An arginine on a loop, flanked by a proline and close to a valine-bearing strand, is the most distinctive residue of this site on profilin-1 (pfn-1), an actin-binding protein from Caenorhabditis elegans. The binder is a 118-residue nanobody. Every structure and outcome here is a computational prediction, and none has been tested at the bench.

Target sequence: MSGWNAYIDTMTAAAPSIKRCAIVGAADGSVWARTEADNVFKASEEELKTFVALFNDVTQVPAKGADIEGVHYVVPRTEESLIFGKKENTGFFAVKTKSAVLIAVYEGPNEVAAQVRKAVESMQTYLNNAGY

Starting nanobody: EVQLVESGGGLVQPGGSLTLSCAASGFTFDDYALAWYRQAPGKKRELVAGISSGGDTVYMDSVKGRFTISRDNAKNSVYLQMNSLRAEDTAVYYCAAPLPEGYGFDYWGQGTLVTVSS

Predicted complex (target, then binder):
Amino acid sequence: MSGWNAYIDTMTAAAPSIKRCAIVGAADGSVWARTEADNVFKASEEELKTFVALFNDVTQVPAKGADIEGVHYVVPRTEESLIFGKKENTGFFAVKTKSAVLIAVYEGPNEVAAQVRKAVESMQTYLNNAGY
Amino acid sequence: EVQLVESGGGLVQPGGSLTLSCAASGFTFDDYALAWYRQAPGKKRELVAGISSGGDTVYMDSVKGRFTISRDNAKNSVYLQMNSLRAEDTAVYYCAAPLPEGYGFDYWGQGTLVTVSS
């Protein structure tokens, strides 16, 4: 088991509304770890390559939205290292570290979104401090 | 100061149509996505439709094909065309915008009531 799977477990434990998540390489979208089994994160290599490239200019993302796992989300706004999207009663948060993008897909109303963001940003901070 | 003012709600029969409007001010309207949410009695708020700053749309499954969200950036306005209305569409409808520190569409107006009843 790679050490990256422990970080998946940490994020899902911190925010139980997270249904699927992944850690992917920021340069190419390669999967370093993801939720598996009943909650498989099902994004293609091509989709992930396109997704991580959004961080090259986050200011363009609200104009077109974003796709993850074949689902199109509206992106209300962005921050330099943060993209998040909404569709119906689901959403995602994605944050960039030095080397990776953390992606968490959740279900629930806006009230749970704060927990999800906190979980991914805490991991973002940890990985950045560790040099990733 | 951000303001979102909804209008166009009312009483309509099943199968009928309404157009909701939302006038926005106090922010750079063109830069942000906007959304319509609704809240029926005893239920949580739910995202009905969203529209990106460039015009791409998302819809909840139960309204897809019946509702159309649109925006007019020259008028700082967002609209929801509701066709083939059903009793379950009865709710207060809110226009919503993101906040700078927020986690989604965190700011919304007073709402406008839509009642679908025979």

Numbering runs sequentially along each chain, not by an antibody scheme. Target residues are labelled as such, and all others are the nanobody's. Each trial is compared with the parent sequence, meaning the best design so far. Initially that is the starting nanobody, which has no reliable placement on the target.

Trial 1. If L99S+E101S+G102D is made, binding to the target is likely to be comparable. These CDR3 changes remove a hydrophobic side chain, shift a negative charge along by one residue and replace a flexible glycine. The nanobody still finds no settled position, so there are no contacts to interpret, and the parent sequence stays.

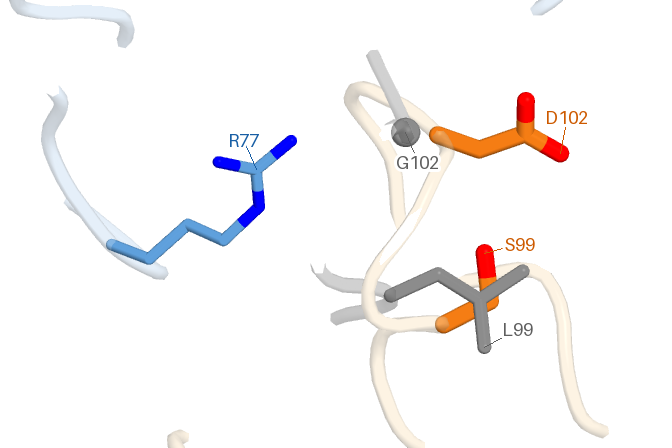
G102D and L99S near target R77, with old side chains in gray, new ones in orange and target residues in blue. Only one of the repeated predictions is pictured each time, with dashes for its possible hydrogen bonds; some don't hold up in repeat predictions, and the text doesn't count them.

Trial 2. In terms of predicted binding, L99S+G102D leaves the nanobody on par with the parent sequence. Keeping E101 makes the loop more acidic than in trial 1, but the placement remains uncertain, and neither change is kept.

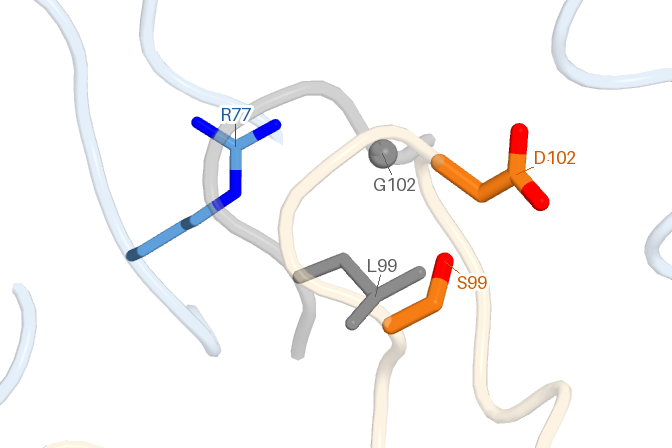
G102D and L99S, shown with target R77.

Trial 3. D56W+G104Y+F105V vs. the parent sequence: predicted to be weaker. CDR2 trades an acid for a bulky aromatic, while CDR3 gains a ring at 104 and loses one at 105. Neither design docks convincingly, so contacts cannot explain the decline. The set is dropped.

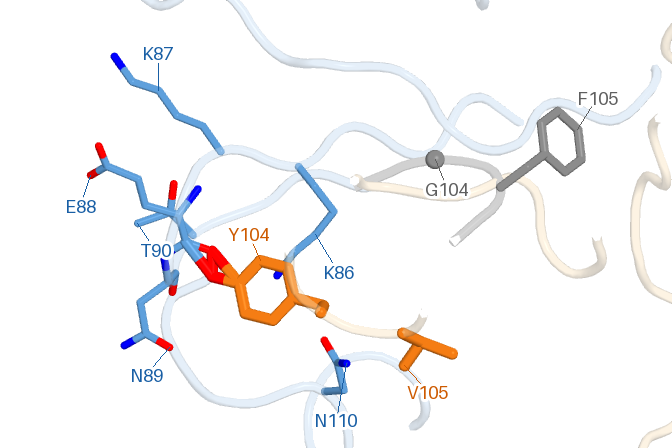
G104Y and F105V, with the old binder laid onto the new pose beside target K86, K87, E88, N89, T90 and N110.

Trial 4. Put simply, L99R is expected to make this binder stick to the target much as before. R99 in CDR3 is modelled with a hydrogen bond to target R77, but through its backbone, which does not require an arginine side chain. The contact brings no clear benefit, and L99 stays.

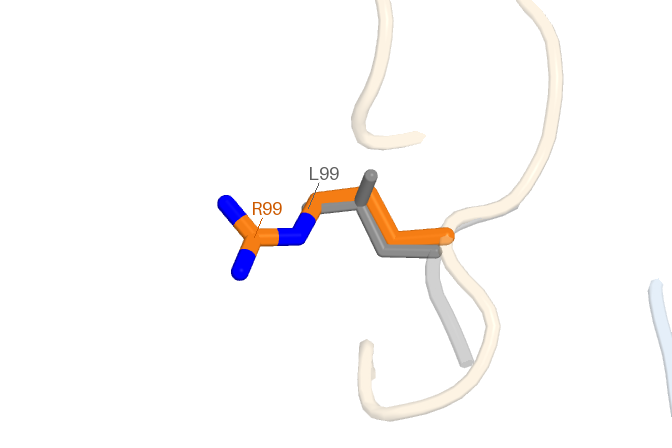
L99R, with no target residue near enough to draw.

Trial 5. With S52G+P100S, the modelled association with the target seems to improve greatly. Where the parent sequence had no dependable pose, G52 in CDR2 now grazes target P62 and V74, and the backbone of S100 in CDR3 hydrogen-bonds to target R77. Removing the side chain at 52 may let CDR2 lie closer to the surface, and removing proline may free CDR3, though this trial cannot separate the two. Both changes enter the parent sequence.

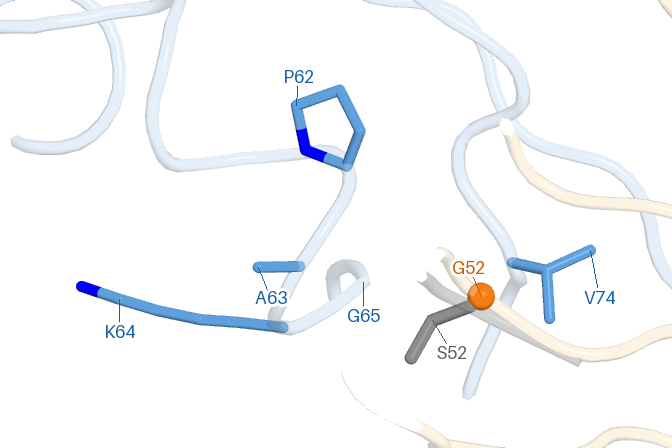
S52G beside target P62, A63, K64, G65 and V74.

Trial 6. Introduced into this binder, G52S+L99D+E101S is a large setback for predicted binding. S52 rests against target A63 and hydrogen-bonds to its backbone. The backbones of D99 and G102 gain bonds to target R77, while that of residue 101 switches from target R77 to R117. However, backbone bonds disappear from A33 to target P76, from P98 to target R77 and from Y103 to target K86. The new bonds apparently do not repay the disturbed fit, and the changes are discarded.

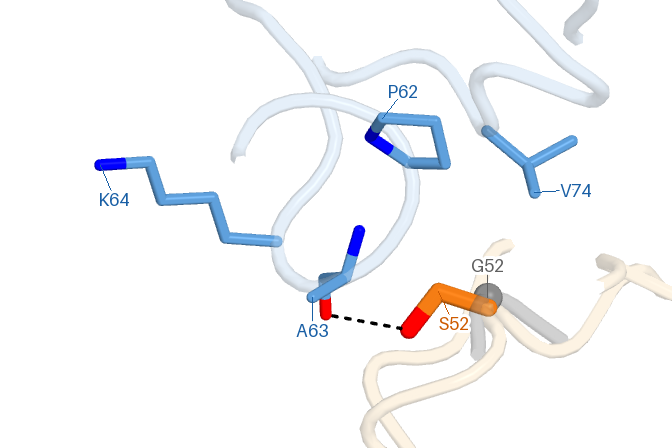
G52S with target P62, A63, K64 and V74.

Trial 7. If D31T+I51V+L99T is made, binding is predicted to be comparable. Residue 31 in CDR1 still only brushes target P62 and P76, as residue 51 in CDR2 does target V74. T99 gains a backbone bond to target R77, where leucine had no lasting contact. Elsewhere, gains such as a Y59 backbone bond to target K87 seem to cancel losses such as an S53 bond to the backbone of target P62. The parent sequence is unchanged.

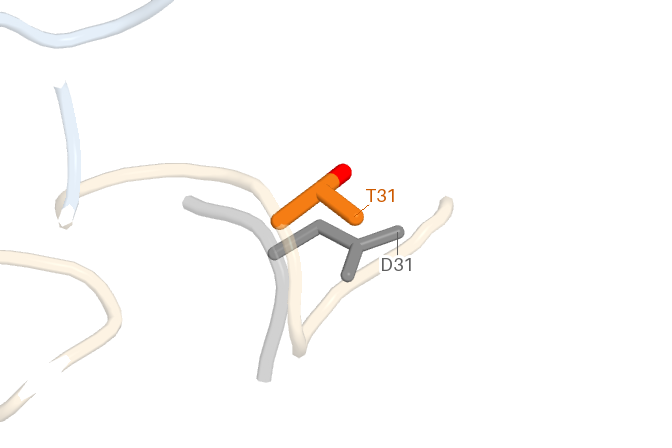
D31T, with no target residue within drawing range.

Trial 8. In terms of predicted binding, G52S+L99K+S100P makes the nanobody far inferior to the parent sequence. S52 again presses on target A63 and bonds to its backbone. Proline at 100 preserves the backbone bond to target R77, and K99 and G102 gain such bonds as P98 loses its own. The serine shared with trial 6 is the natural suspect, but it has company in both trials. Nothing is carried forward.

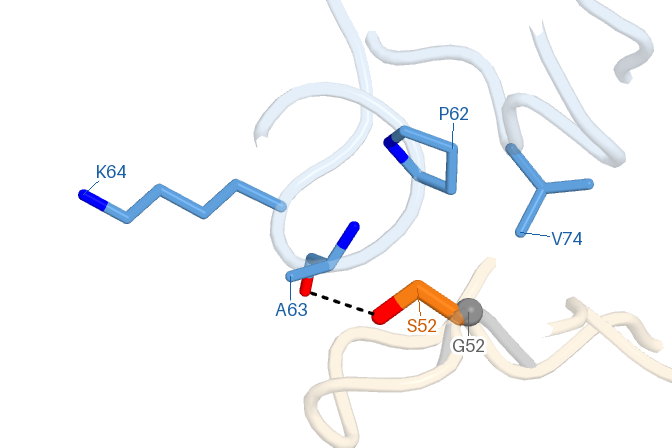
G52S next to target P62, A63, K64 and V74.

Trial 9. G52S alone vs. the parent sequence: much weaker predicted binding. Serine gains its hydrogen bond to target A63, but Y32 comes off target R77, and the backbone-to-backbone bonds from A33 to target P76 and from S53 to target P62 are lost. Even this small side chain probably acts as a wedge that holds CDR1 and CDR2 away from the target's main chain. This isolates the value of G52, which stays.

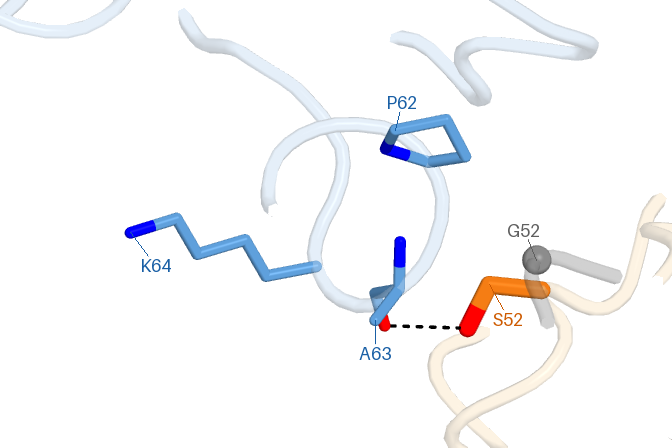
G52S alongside target P62, A63 and K64.

Trial 10. Put simply, G52F is expected to make this binder stick far less tightly. Glycine's light contact with target P62 and V74 gives way to a complex with no reliable arrangement. A phenyl ring might look like a good partner for proline and valine, but there is presumably no room for it, and the change is rejected.

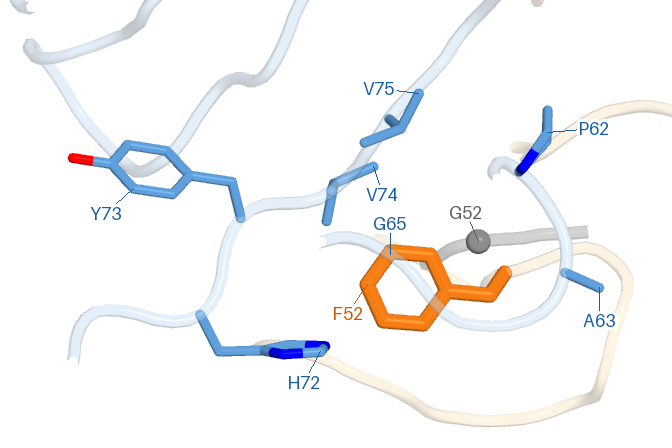
G52F among target P62, A63, G65, H72, Y73, V74 and V75.

Trial 11. With S53T+G54A+S100E, the computed association seems to improve slightly. T53 keeps the backbone pairing with target P62 and the bond to the backbone of target A63, while exchanging serine's other bond to target P62 for packing. A54 sits against target A63, which glycine only skimmed. E100 loses the backbone bond to target R77, and framework L47 gains contact with target K86. The added methyl groups plausibly suit the small, nonpolar proline and alanine patch, although no change is tested alone. This becomes the parent sequence.

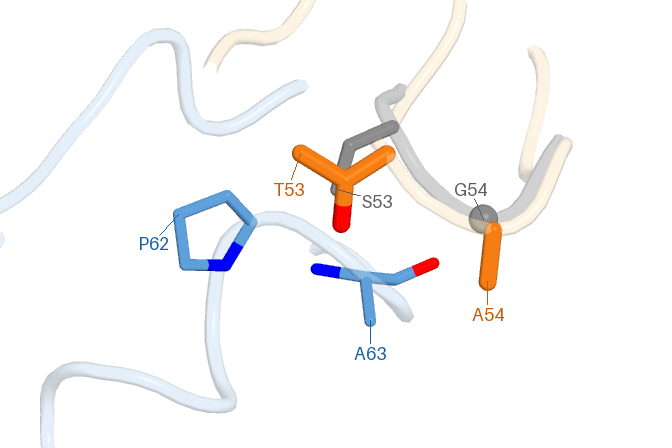
S53T and G54A with target P62 and A63.

Trial 12. Introduced into this binder, G52Q+T53I is a major setback for modelled binding. Q52 bonds to the backbones of target P62 and V75 and lies against target K64, G65 and V74. I53, lacking a hydroxyl, loses the bond to target A63. As in trial 9, Y32 leaves target R77 and A33 loses its pairing with target P76. That suggests a side chain at 52 again buys local contacts at the expense of CDR1, though isoleucine may share the blame. Neither is kept.

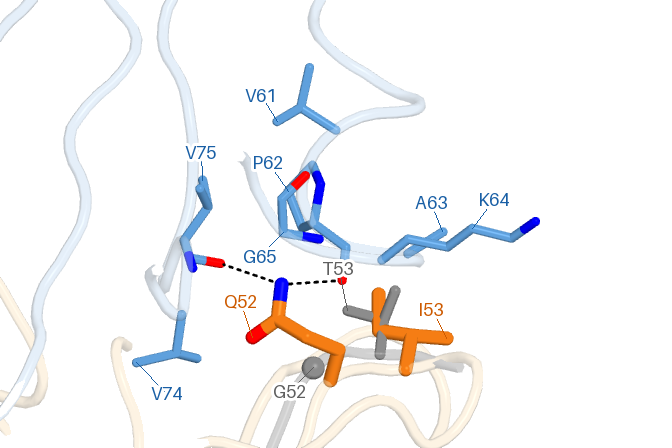
G52Q and T53I near target V61, P62, A63, K64, G65, V74 and V75.

Trial 13. If D31T+I51V+L99K is made, binding is predicted to be slightly better. T31 now just reaches target P62, and V51 stays at the fringe of target V74. The backbones of K99 and G102 bond to target R77 in place of P98's, while Y103 moves from target F93 and N110 onto target R117. The modest gain may come from this reseating of CDR3. Trial 7 was similar but had a different parent sequence, so lysine cannot take sole credit. All three changes are adopted.

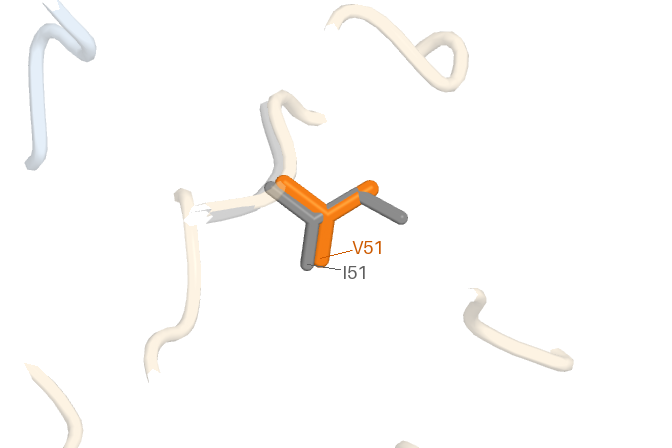
I51V, with no target residue close enough to appear.

Trial 14. In terms of expected binding, A54F+D56V+P98Y makes the nanobody far inferior to the parent sequence. Beforehand, A54 touches target A63, D56 lies against target K64 and hydrogen-bonds to target H72, and P98 rests on target P76 and R77. Afterwards, no trustworthy pose remains. Crowding by the rings, loss of the aspartate's polar contact or loss of proline's rigidity could each be responsible. The set is discarded.

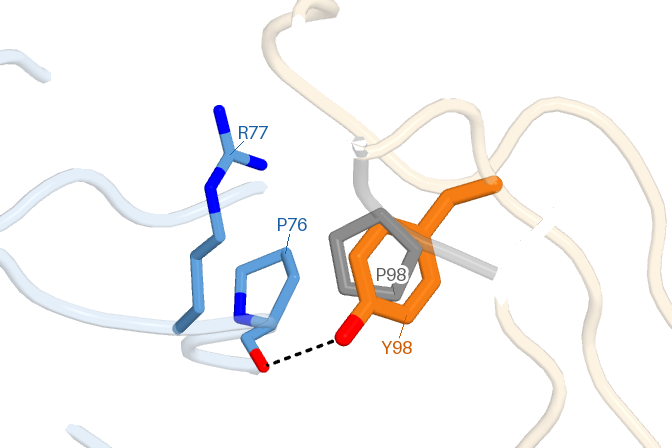
P98Y beside target P76 and R77.

Trial 15. F105W vs. the parent sequence: predicted to be much weaker. Tryptophan contacts target V74, P76 and K86, just as phenylalanine does, but the backbone bond from this CDR3 position to target N110 is lost. Y103 also slides from target A113 and R117 to target F93 and N110. The larger ring probably fits only by displacing the loop, so F105 stays.

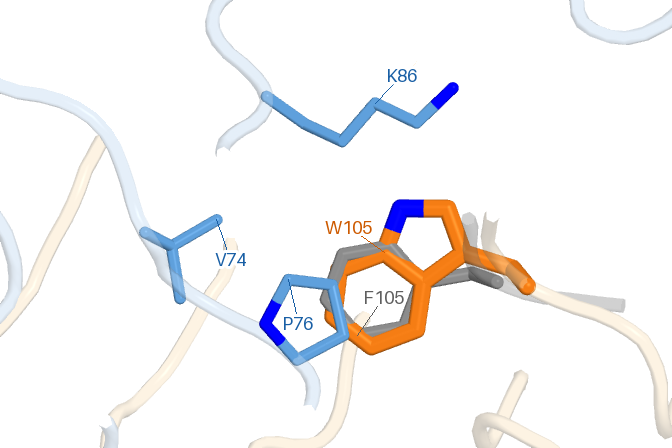
F105W with target V74, P76 and K86.

The best design overall is the one from trial 13, which is predicted to bind far better than the starting nanobody. Relative to the start, it carries D31T+I51V+S52G+S53T+G54A+L99K+P100E.

Final sequence: EVQLVESGGGLVQPGGSLTLSCAASGFTFDTYALAWYRQAPGKKRELVAGVGTAGDTVYMDSVKGRFTISRDNAKNSVYLQMNSLRAEDTAVYYCAAPKEEGYGFDYWGQGTLVTVSS

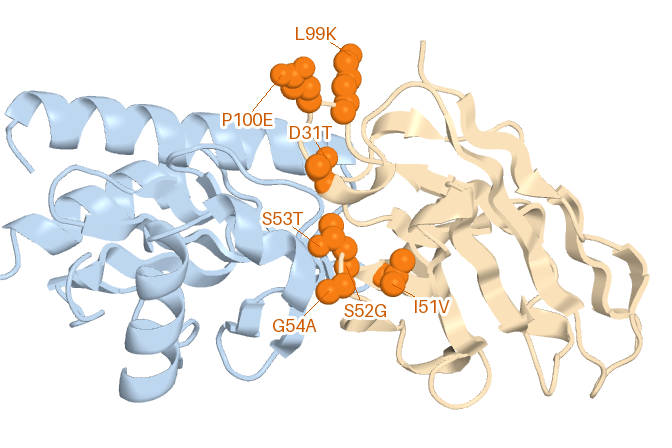
The whole final complex, with the target in pale blue, the binder in pale orange and side chains that differ from the start as orange spheres.

So what does this target want? The predictions favor a close approach to its main chain, with A33 pairing with target P76 and T53 with target P62. The clearest preference is glycine at 52, since every variant that replaces it with serine, glutamine or phenylalanine fares far worse. Next door, small residues such as threonine at 53 and alanine at 54 appear to suit target P62 and A63.

Target R77 is held by packing from Y32 and P98 and by backbone bonds from residues 99, 100 and 102, so loop shape probably matters more there than charge. The favored design also places phenylalanine at 105 over target V74, P76 and K86, and tyrosine at 103 along the target helix bearing A113, A114 and R117. D56 supplies a polar partner for target H72, hydrophobic L47, V58 and M60 cover the adjoining surface, and D61 forms a salt bridge with target K87, although none of these five is tested alone.

The predictions argue against a side chain at 52, tryptophan at 105, and the combination of aromatics at 54 and 98 with loss of D56. Above all, they disfavor gaining a local contact at the cost of the backbone pairing that seats the loops.